# Shaping a minibinder against TsaE, side chain by side chain

The target is the tRNA threonylcarbamoyladenosine biosynthesis protein TsaE from Synergistaceae: MRLLKSCVNSFSIISESQDDTFAAGRALGEALYPGLLALLKGGLGMGKTRFVQGIGGAVGYDRVKSPTFVIMNEYDAAVPFLHVDLYRLESEEEIDALGIEEYLDDGFAAAVEWAERWSERPEDRVEIEFLPVPGDEDARVLVFEAFGEKETELLALVKRALFPGKDE

The starting design is an 82-residue minibinder: SAEEDAKKTTAQLIEIAKKELRKLNAEAKAKGLAQMTDKEIEEYAELGVYAYLTLRARNPPTVQDLKDGLRILHEAFVAKNQ

The binder's third and fourth helices lie across a set of target strands and their adjoining loops. The target offers hydrophobic side chains here, including Leu4, Leu131, Val141 and Val143, along with charged ones such as Arg2 and Lys5 and a loop carrying Pro134 and Asp136. All the structures and binding effects that follow are computed predictions, not laboratory measurements.

Each candidate is built on, and compared with, the best design so far, called the working design.

## 1. Glu40Leu

Binder Glu40, in helix 3, has no steady contact with the target. Where does a candidate with leucine here stand relative to the starting design?

It comes out ahead in predicted binding, and Glu40Leu is carried forward. Leu40 rests against target Pro134, while binder Tyr50 gains a contact with target Glu129. Proline's ring is largely nonpolar, so covering it with a hydrophobic side chain is a plausible source of the gain.

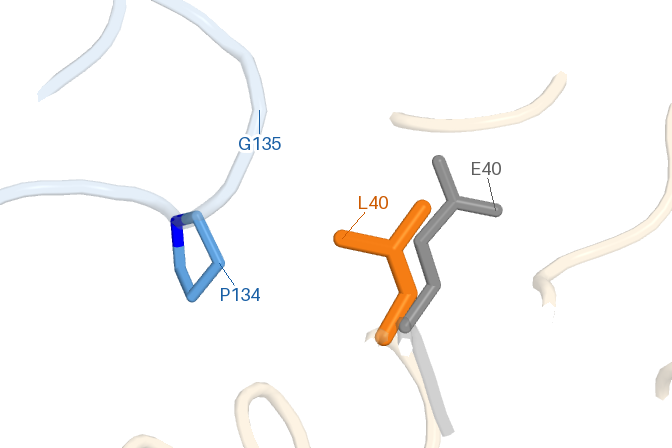
Glu40Leu beside target Pro134 and Gly135, with the old side chain in gray, the new one in orange and target residues in blue. These views use one predicted model apiece and draw its polar contacts as dashes; the text goes by what most predictions agree on, which may be fewer bonds.

## 2. Glu43Leu

One turn along, binder Glu43 already leans on target Pro134. Does the binder gain or lose affinity with leucine here too?

It loses predicted affinity, so Glu43 stays. Leu43 touches the same proline, and the contacts do not explain the difference.

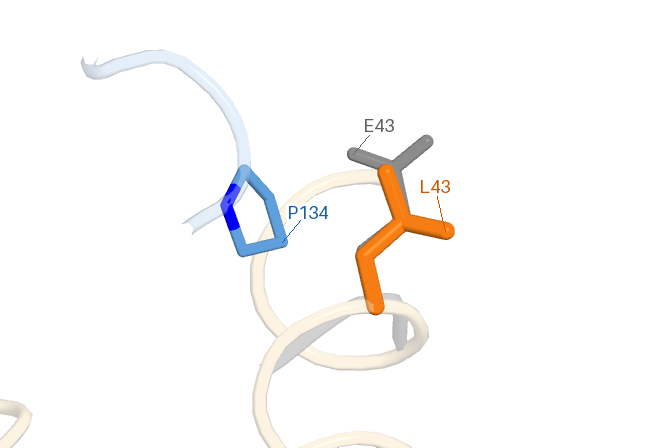
Glu43Leu next to target Pro134.

## 3. Ala51Val

Binder Ala51, also in helix 3, only grazes target Val141. Would valine hurt the binder's grip?

No, it is predicted to improve the grip greatly, and Ala51Val joins the working design. Val51 meets target Val143, which binder Thr54 no longer touches. The extra methyl groups probably fill space over the hydrophobic strand that alanine leaves open.

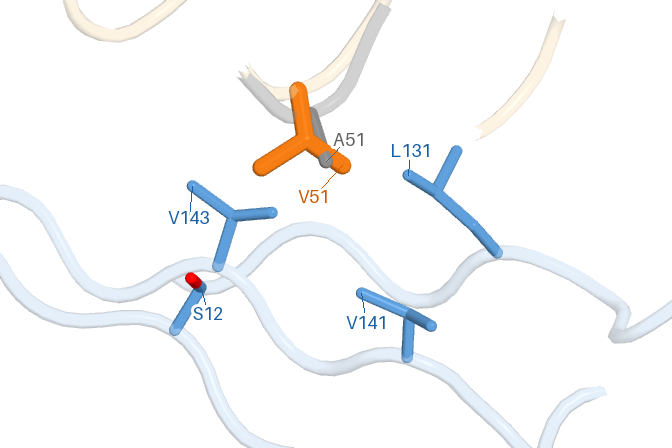
Ala51Val among target Ser12, Leu131, Val141 and Val143.

## 4. Leu73Trp

In helix 4, binder Leu73 sits against target Leu4 and Ile14. Is complex formation favored or disfavored by tryptophan?

It is strongly disfavored in the prediction, and the replacement is dropped. Trp73 reaches the same partners, but binder Leu47 loses touch with target Val141, and binder Asn59 loses its hydrogen bond to target Ser10. The large ring may prop the binder away from its other contacts.

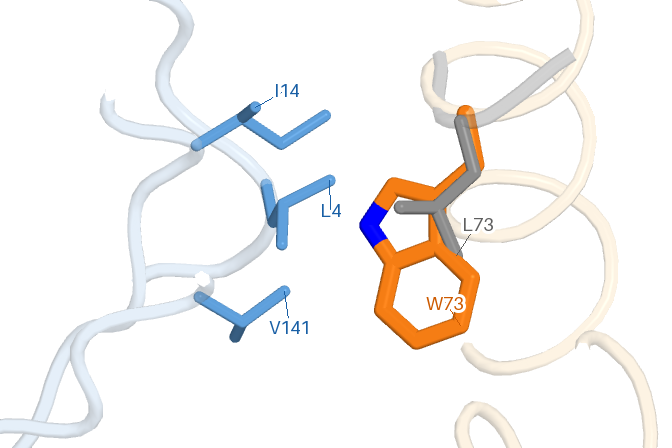
Leu73Trp with target Leu4, Ile14 and Val141.

## 5. Ile72Val + Lys80Arg

In the same helix, binder Ile72 touches target Arg2 and Leu4, while binder Lys80 forms salt bridges with target Asp136 and Asp138. Where does a candidate with valine at 72 and arginine at 80 stand?

Its predicted binding is about level with the working design, and neither replacement is kept. Val72 retains the isoleucine's partners. Arg80 keeps the bridge to Asp136 and trades the one to Asp138 for a hydrogen bond to the backbone of target Glu16, possibly an even exchange.

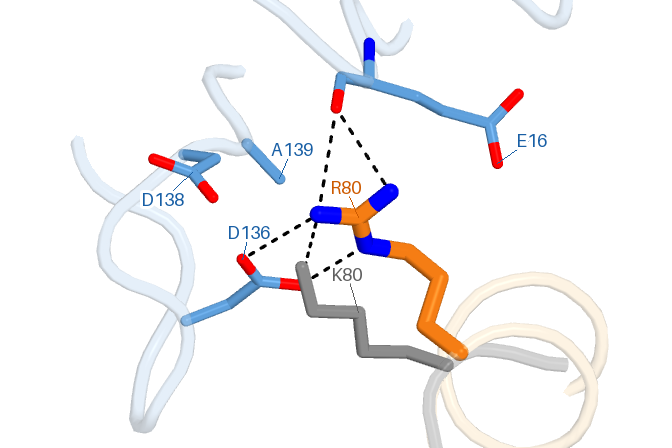
Lys80Arg near target Glu16, Asp136, Asp138 and Ala139.

## 6. Leu55Arg

Binder Leu55, in helix 3, lies against target Lys5. Is affinity gained or lost with arginine?

Predicted affinity falls sharply, so Leu55 stays. Arg55 only skims target Asn9 and Glu145. Binder Val51 shifts from target Val143 to Leu4, and binder Arg58 loses both its salt bridge to Glu145 and its hydrogen bond to the backbone of target Ala146. Leucine can nestle against the carbon chain of a lysine, whereas another positive charge near target Lys5 and binder Arg58 probably unsettles the whole patch.

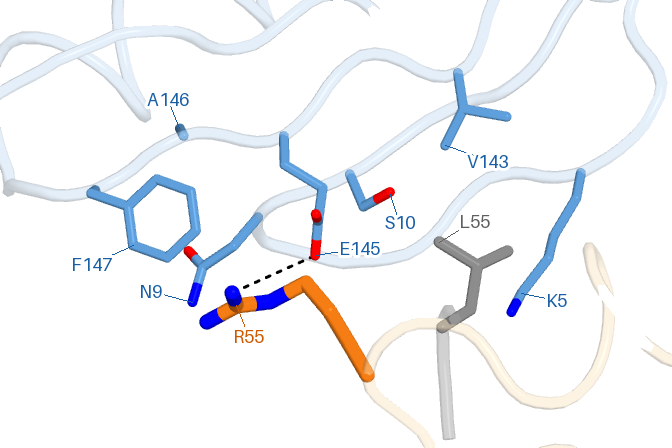
Leu55Arg with nearby target residues, including Lys5, Asn9, Val143 and Glu145.

## 7. Leu73Val

This candidate shortens binder Leu73, the neighbor of target Leu4 and Ile14, to valine. Would that weaken the grip?

No, binding is expected to hold about steady, and the working design keeps leucine. Val73 still reaches both partners. Taken with the tryptophan result, this suggests the position tolerates a little less bulk far better than a lot more.

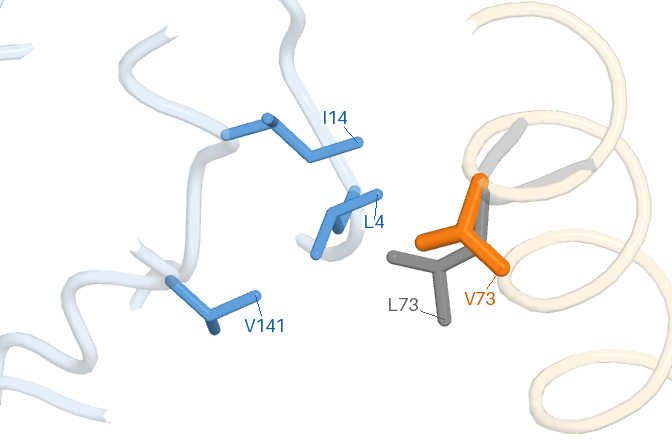
Leu73Val with target Leu4, Ile14 and Val141.

## 8. Tyr50Val + Asp65Leu

Binder Tyr50, in helix 3, lies against target Glu129 and Leu131 and hydrogen-bonds to the glutamate. Binder Asp65, in helix 4, forms a salt bridge with target Lys5. Do valine at 50 and leucine at 65 favor or disfavor the complex?

Together they are predicted to disfavor it heavily, and both are discarded. Val50 hardly reaches Leu131 and loses Glu129, while Leu65 touches Lys5 without pairing with its charge. Binder Val51 moves from target Val143 to Leu4, and binder Thr54 picks up target Val143 and Glu145. The lost polar pairings are a likely cause, though the blame cannot be divided between the replacements.

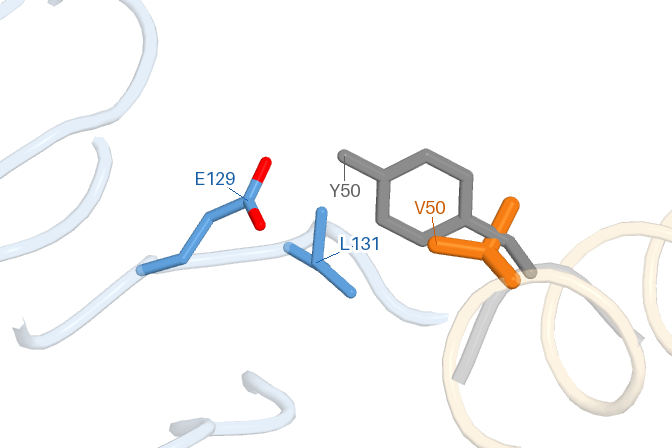
Tyr50Val beside target Glu129 and Leu131.

## 9. Ala76Tyr

Binder Ala76, in helix 4, contacts target Arg2. How does a candidate with the much larger tyrosine compare with the working design?

The two are roughly level in predicted binding, so alanine remains. Tyr76 touches target Arg2, Ile14, Glu16 and Ala139 and hydrogen-bonds to Asp136. Binder Lys80, however, loses its close fit against Asp136 and its salt bridge with target Asp138. The new contacts may simply offset those they displace.

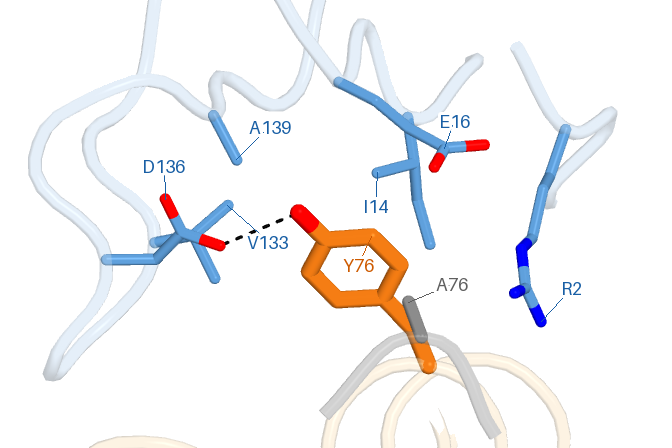
Ala76Tyr among target Arg2, Ile14, Glu16, Val133, Asp136 and Ala139.

## 10. Leu47Glu

Binder Leu47 extends from helix 3 to target Leu131 and Val141. Does glutamate bring a gain or a loss of affinity?

It brings a large predicted loss, and Leu47 stays. The glutamate cannot be placed reliably in the modeled complex, so its contacts are unknown. A reasonable inference is that a charged group pays too much to shed its water against this hydrophobic surface.

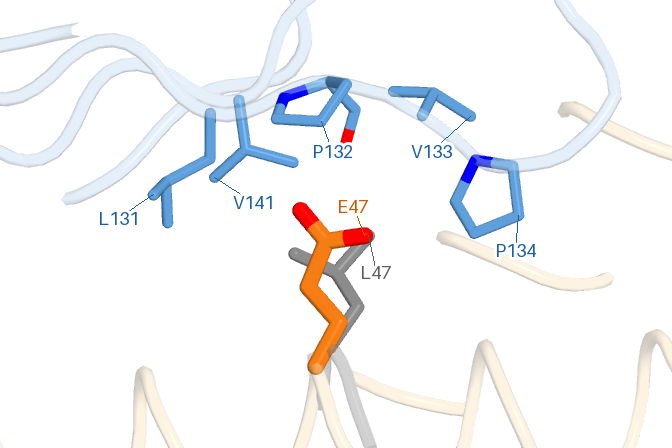
Leu47Glu with target Leu131, Pro132, Val133, Pro134 and Val141.

## 11. Tyr44Phe

Binder Tyr44, in helix 3, rests on target Val133 and Pro134 and hydrogen-bonds to the proline's backbone. Would phenylalanine, which lacks the hydroxyl, loosen the binder's hold?

No, modeled binding is about the same, and tyrosine is retained. Phe44 loses the hydrogen bond but still covers both residues, which suggests that the ring matters more than the hydroxyl.

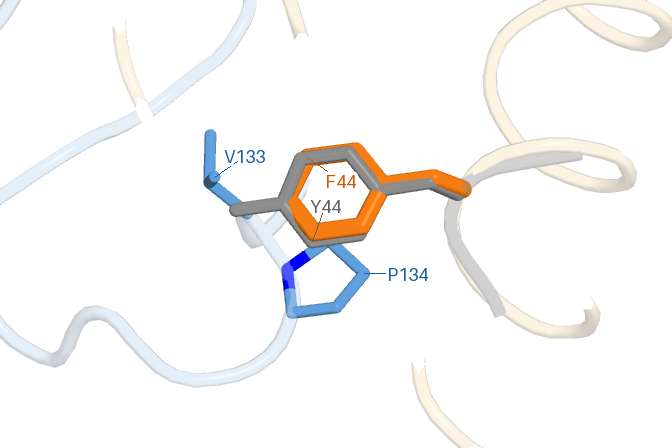
Tyr44Phe against target Val133 and Pro134.

## 12. Pro61Leu + Gly69Met

Binder Pro61, in the loop before helix 4, just brushes target Lys5, and binder Gly69, within that helix, scarcely meets target Leu4. Is complex formation favored or disfavored by leucine at 61 and methionine at 69?

It is predicted to be favored, and both replacements enter the working design. Leu61 makes only glancing contact with target Lys5 and Cys7, while Met69 settles onto Leu4 and Lys5. Methionine may fill a gap, and it generally suits a helix better than glycine. Neither replacement is tested alone, however, so the credit belongs to the pair.

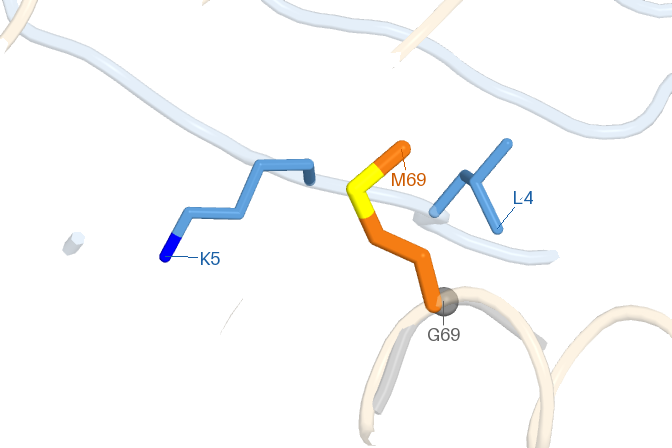
Gly69Met beside target Leu4 and Lys5.

## 13. Ile72Thr

Binder Ile72 still touches target Arg2 and Leu4. Where does the smaller, more polar threonine leave the candidate?

It is about level with the working design in computed binding, and isoleucine stays. Thr72 keeps both partners, as valine does. A small branched side chain appears to be enough here.

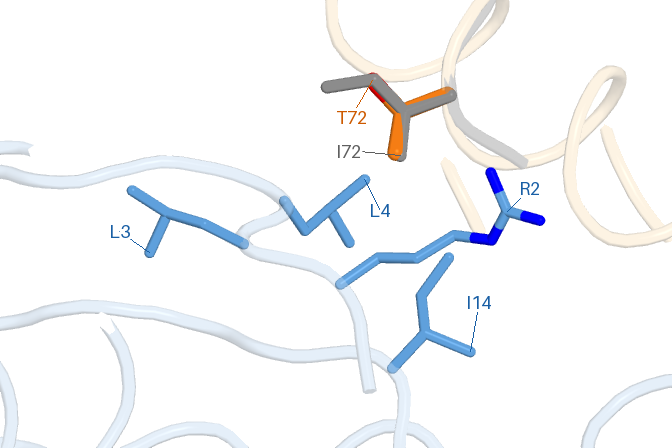
Ile72Thr near target Arg2, Leu3, Leu4 and Ile14.

## 14. Glu75Tyr

Binder Glu75, in helix 4, forms a salt bridge with target Arg2 in the starting design but only brushes it in the working design. Does tyrosine raise or lower affinity?

Neither: predicted affinity is essentially unchanged, and the replacement is left out. Tyr75 lies against Arg2, but binder Ile72 and Ala76 lose contact with that arginine, so the gain and losses may cancel.

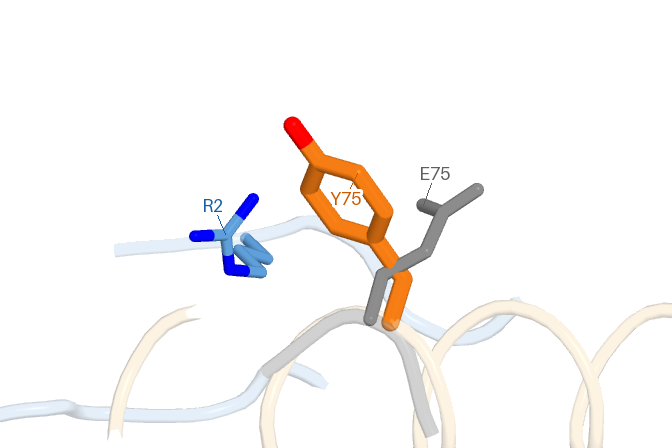
Glu75Tyr next to target Arg2.

## 15. Leu47Tyr + Ile72Trp

Binder Leu47 contacts target Leu131 and Val141, and binder Ile72 contacts target Arg2 and Leu4. Would tyrosine at 47 and tryptophan at 72 hurt the grip?

Yes, they are predicted to weaken it greatly, and neither is kept. Tyr47 adds target Pro132, Val133 and Pro134 to the old partners, while Trp72 touches target Leu3 and Leu4. Elsewhere, binder Val51 leaves target Val143, binder Ala76 leaves target Arg2, and binder Arg58 loses its salt bridge to target Glu145. The added bulk probably shifts the helices, though either ring or both could be responsible.

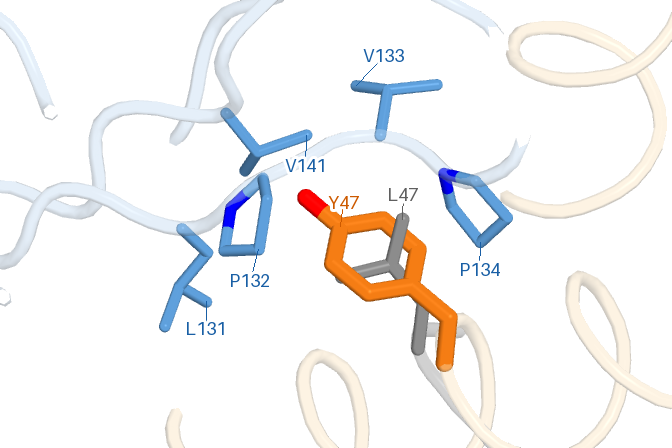
Leu47Tyr with target Leu131, Pro132, Val133, Pro134 and Val141.

## What this target wants from a binder

The best design carries Glu40Leu + Ala51Val + Pro61Leu + Gly69Met. It is predicted to bind far better than the starting design, and its interface is modeled with confidence.

Its sequence is: SAEEDAKKTTAQLIEIAKKELRKLNAEAKAKGLAQMTDKLIEEYAELGVYVYLTLRARNPLTVQDLKDMLRILHEAFVAKNQ

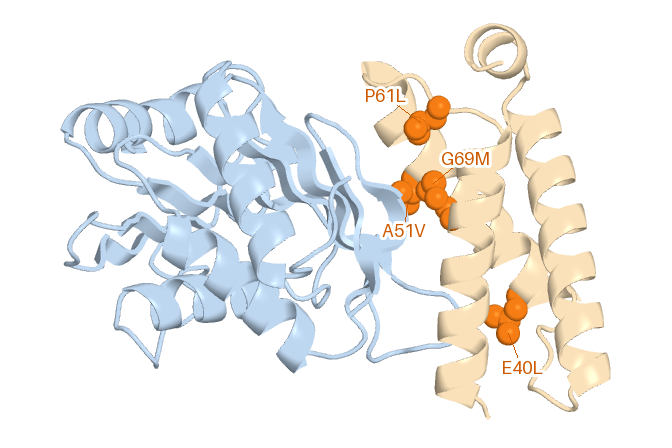
The whole final complex, with the target in pale blue, the binder in pale orange and side chains that differ from the start as orange spheres.

The predictions favor moderately sized hydrophobic side chains over the target's strands. On helix 3, that means binder Leu47 against target Leu131 and Val141, Val51 against target Val143, and Leu55 along target Lys5. On helix 4, leucine or valine at 73 suits target Leu4 and Ile14, and Met69, favored together with Leu61, covers target Leu4 and Lys5. Around target Pro134, they favor leucine at 40 but glutamate over leucine at 43, and accept tyrosine or phenylalanine at 44.

They also favor keeping the surrounding polar pairings: binder Tyr50 with target Glu129, Asp65 with target Lys5, Arg58 with target Glu145, and Asn59 with target Ser10. Each is lost in a much poorer candidate, although none is tested in isolation. Binder positions 72, 75, 76 and 80 are more permissive, accepting some replacements with little predicted change.

The predictions argue against glutamate at 47, arginine at 55, tryptophan at 73, and large aromatics at 47 and 72 together. On this surface, a bigger side chain can touch more of the target without improving predicted binding, so check what its neighbors give up.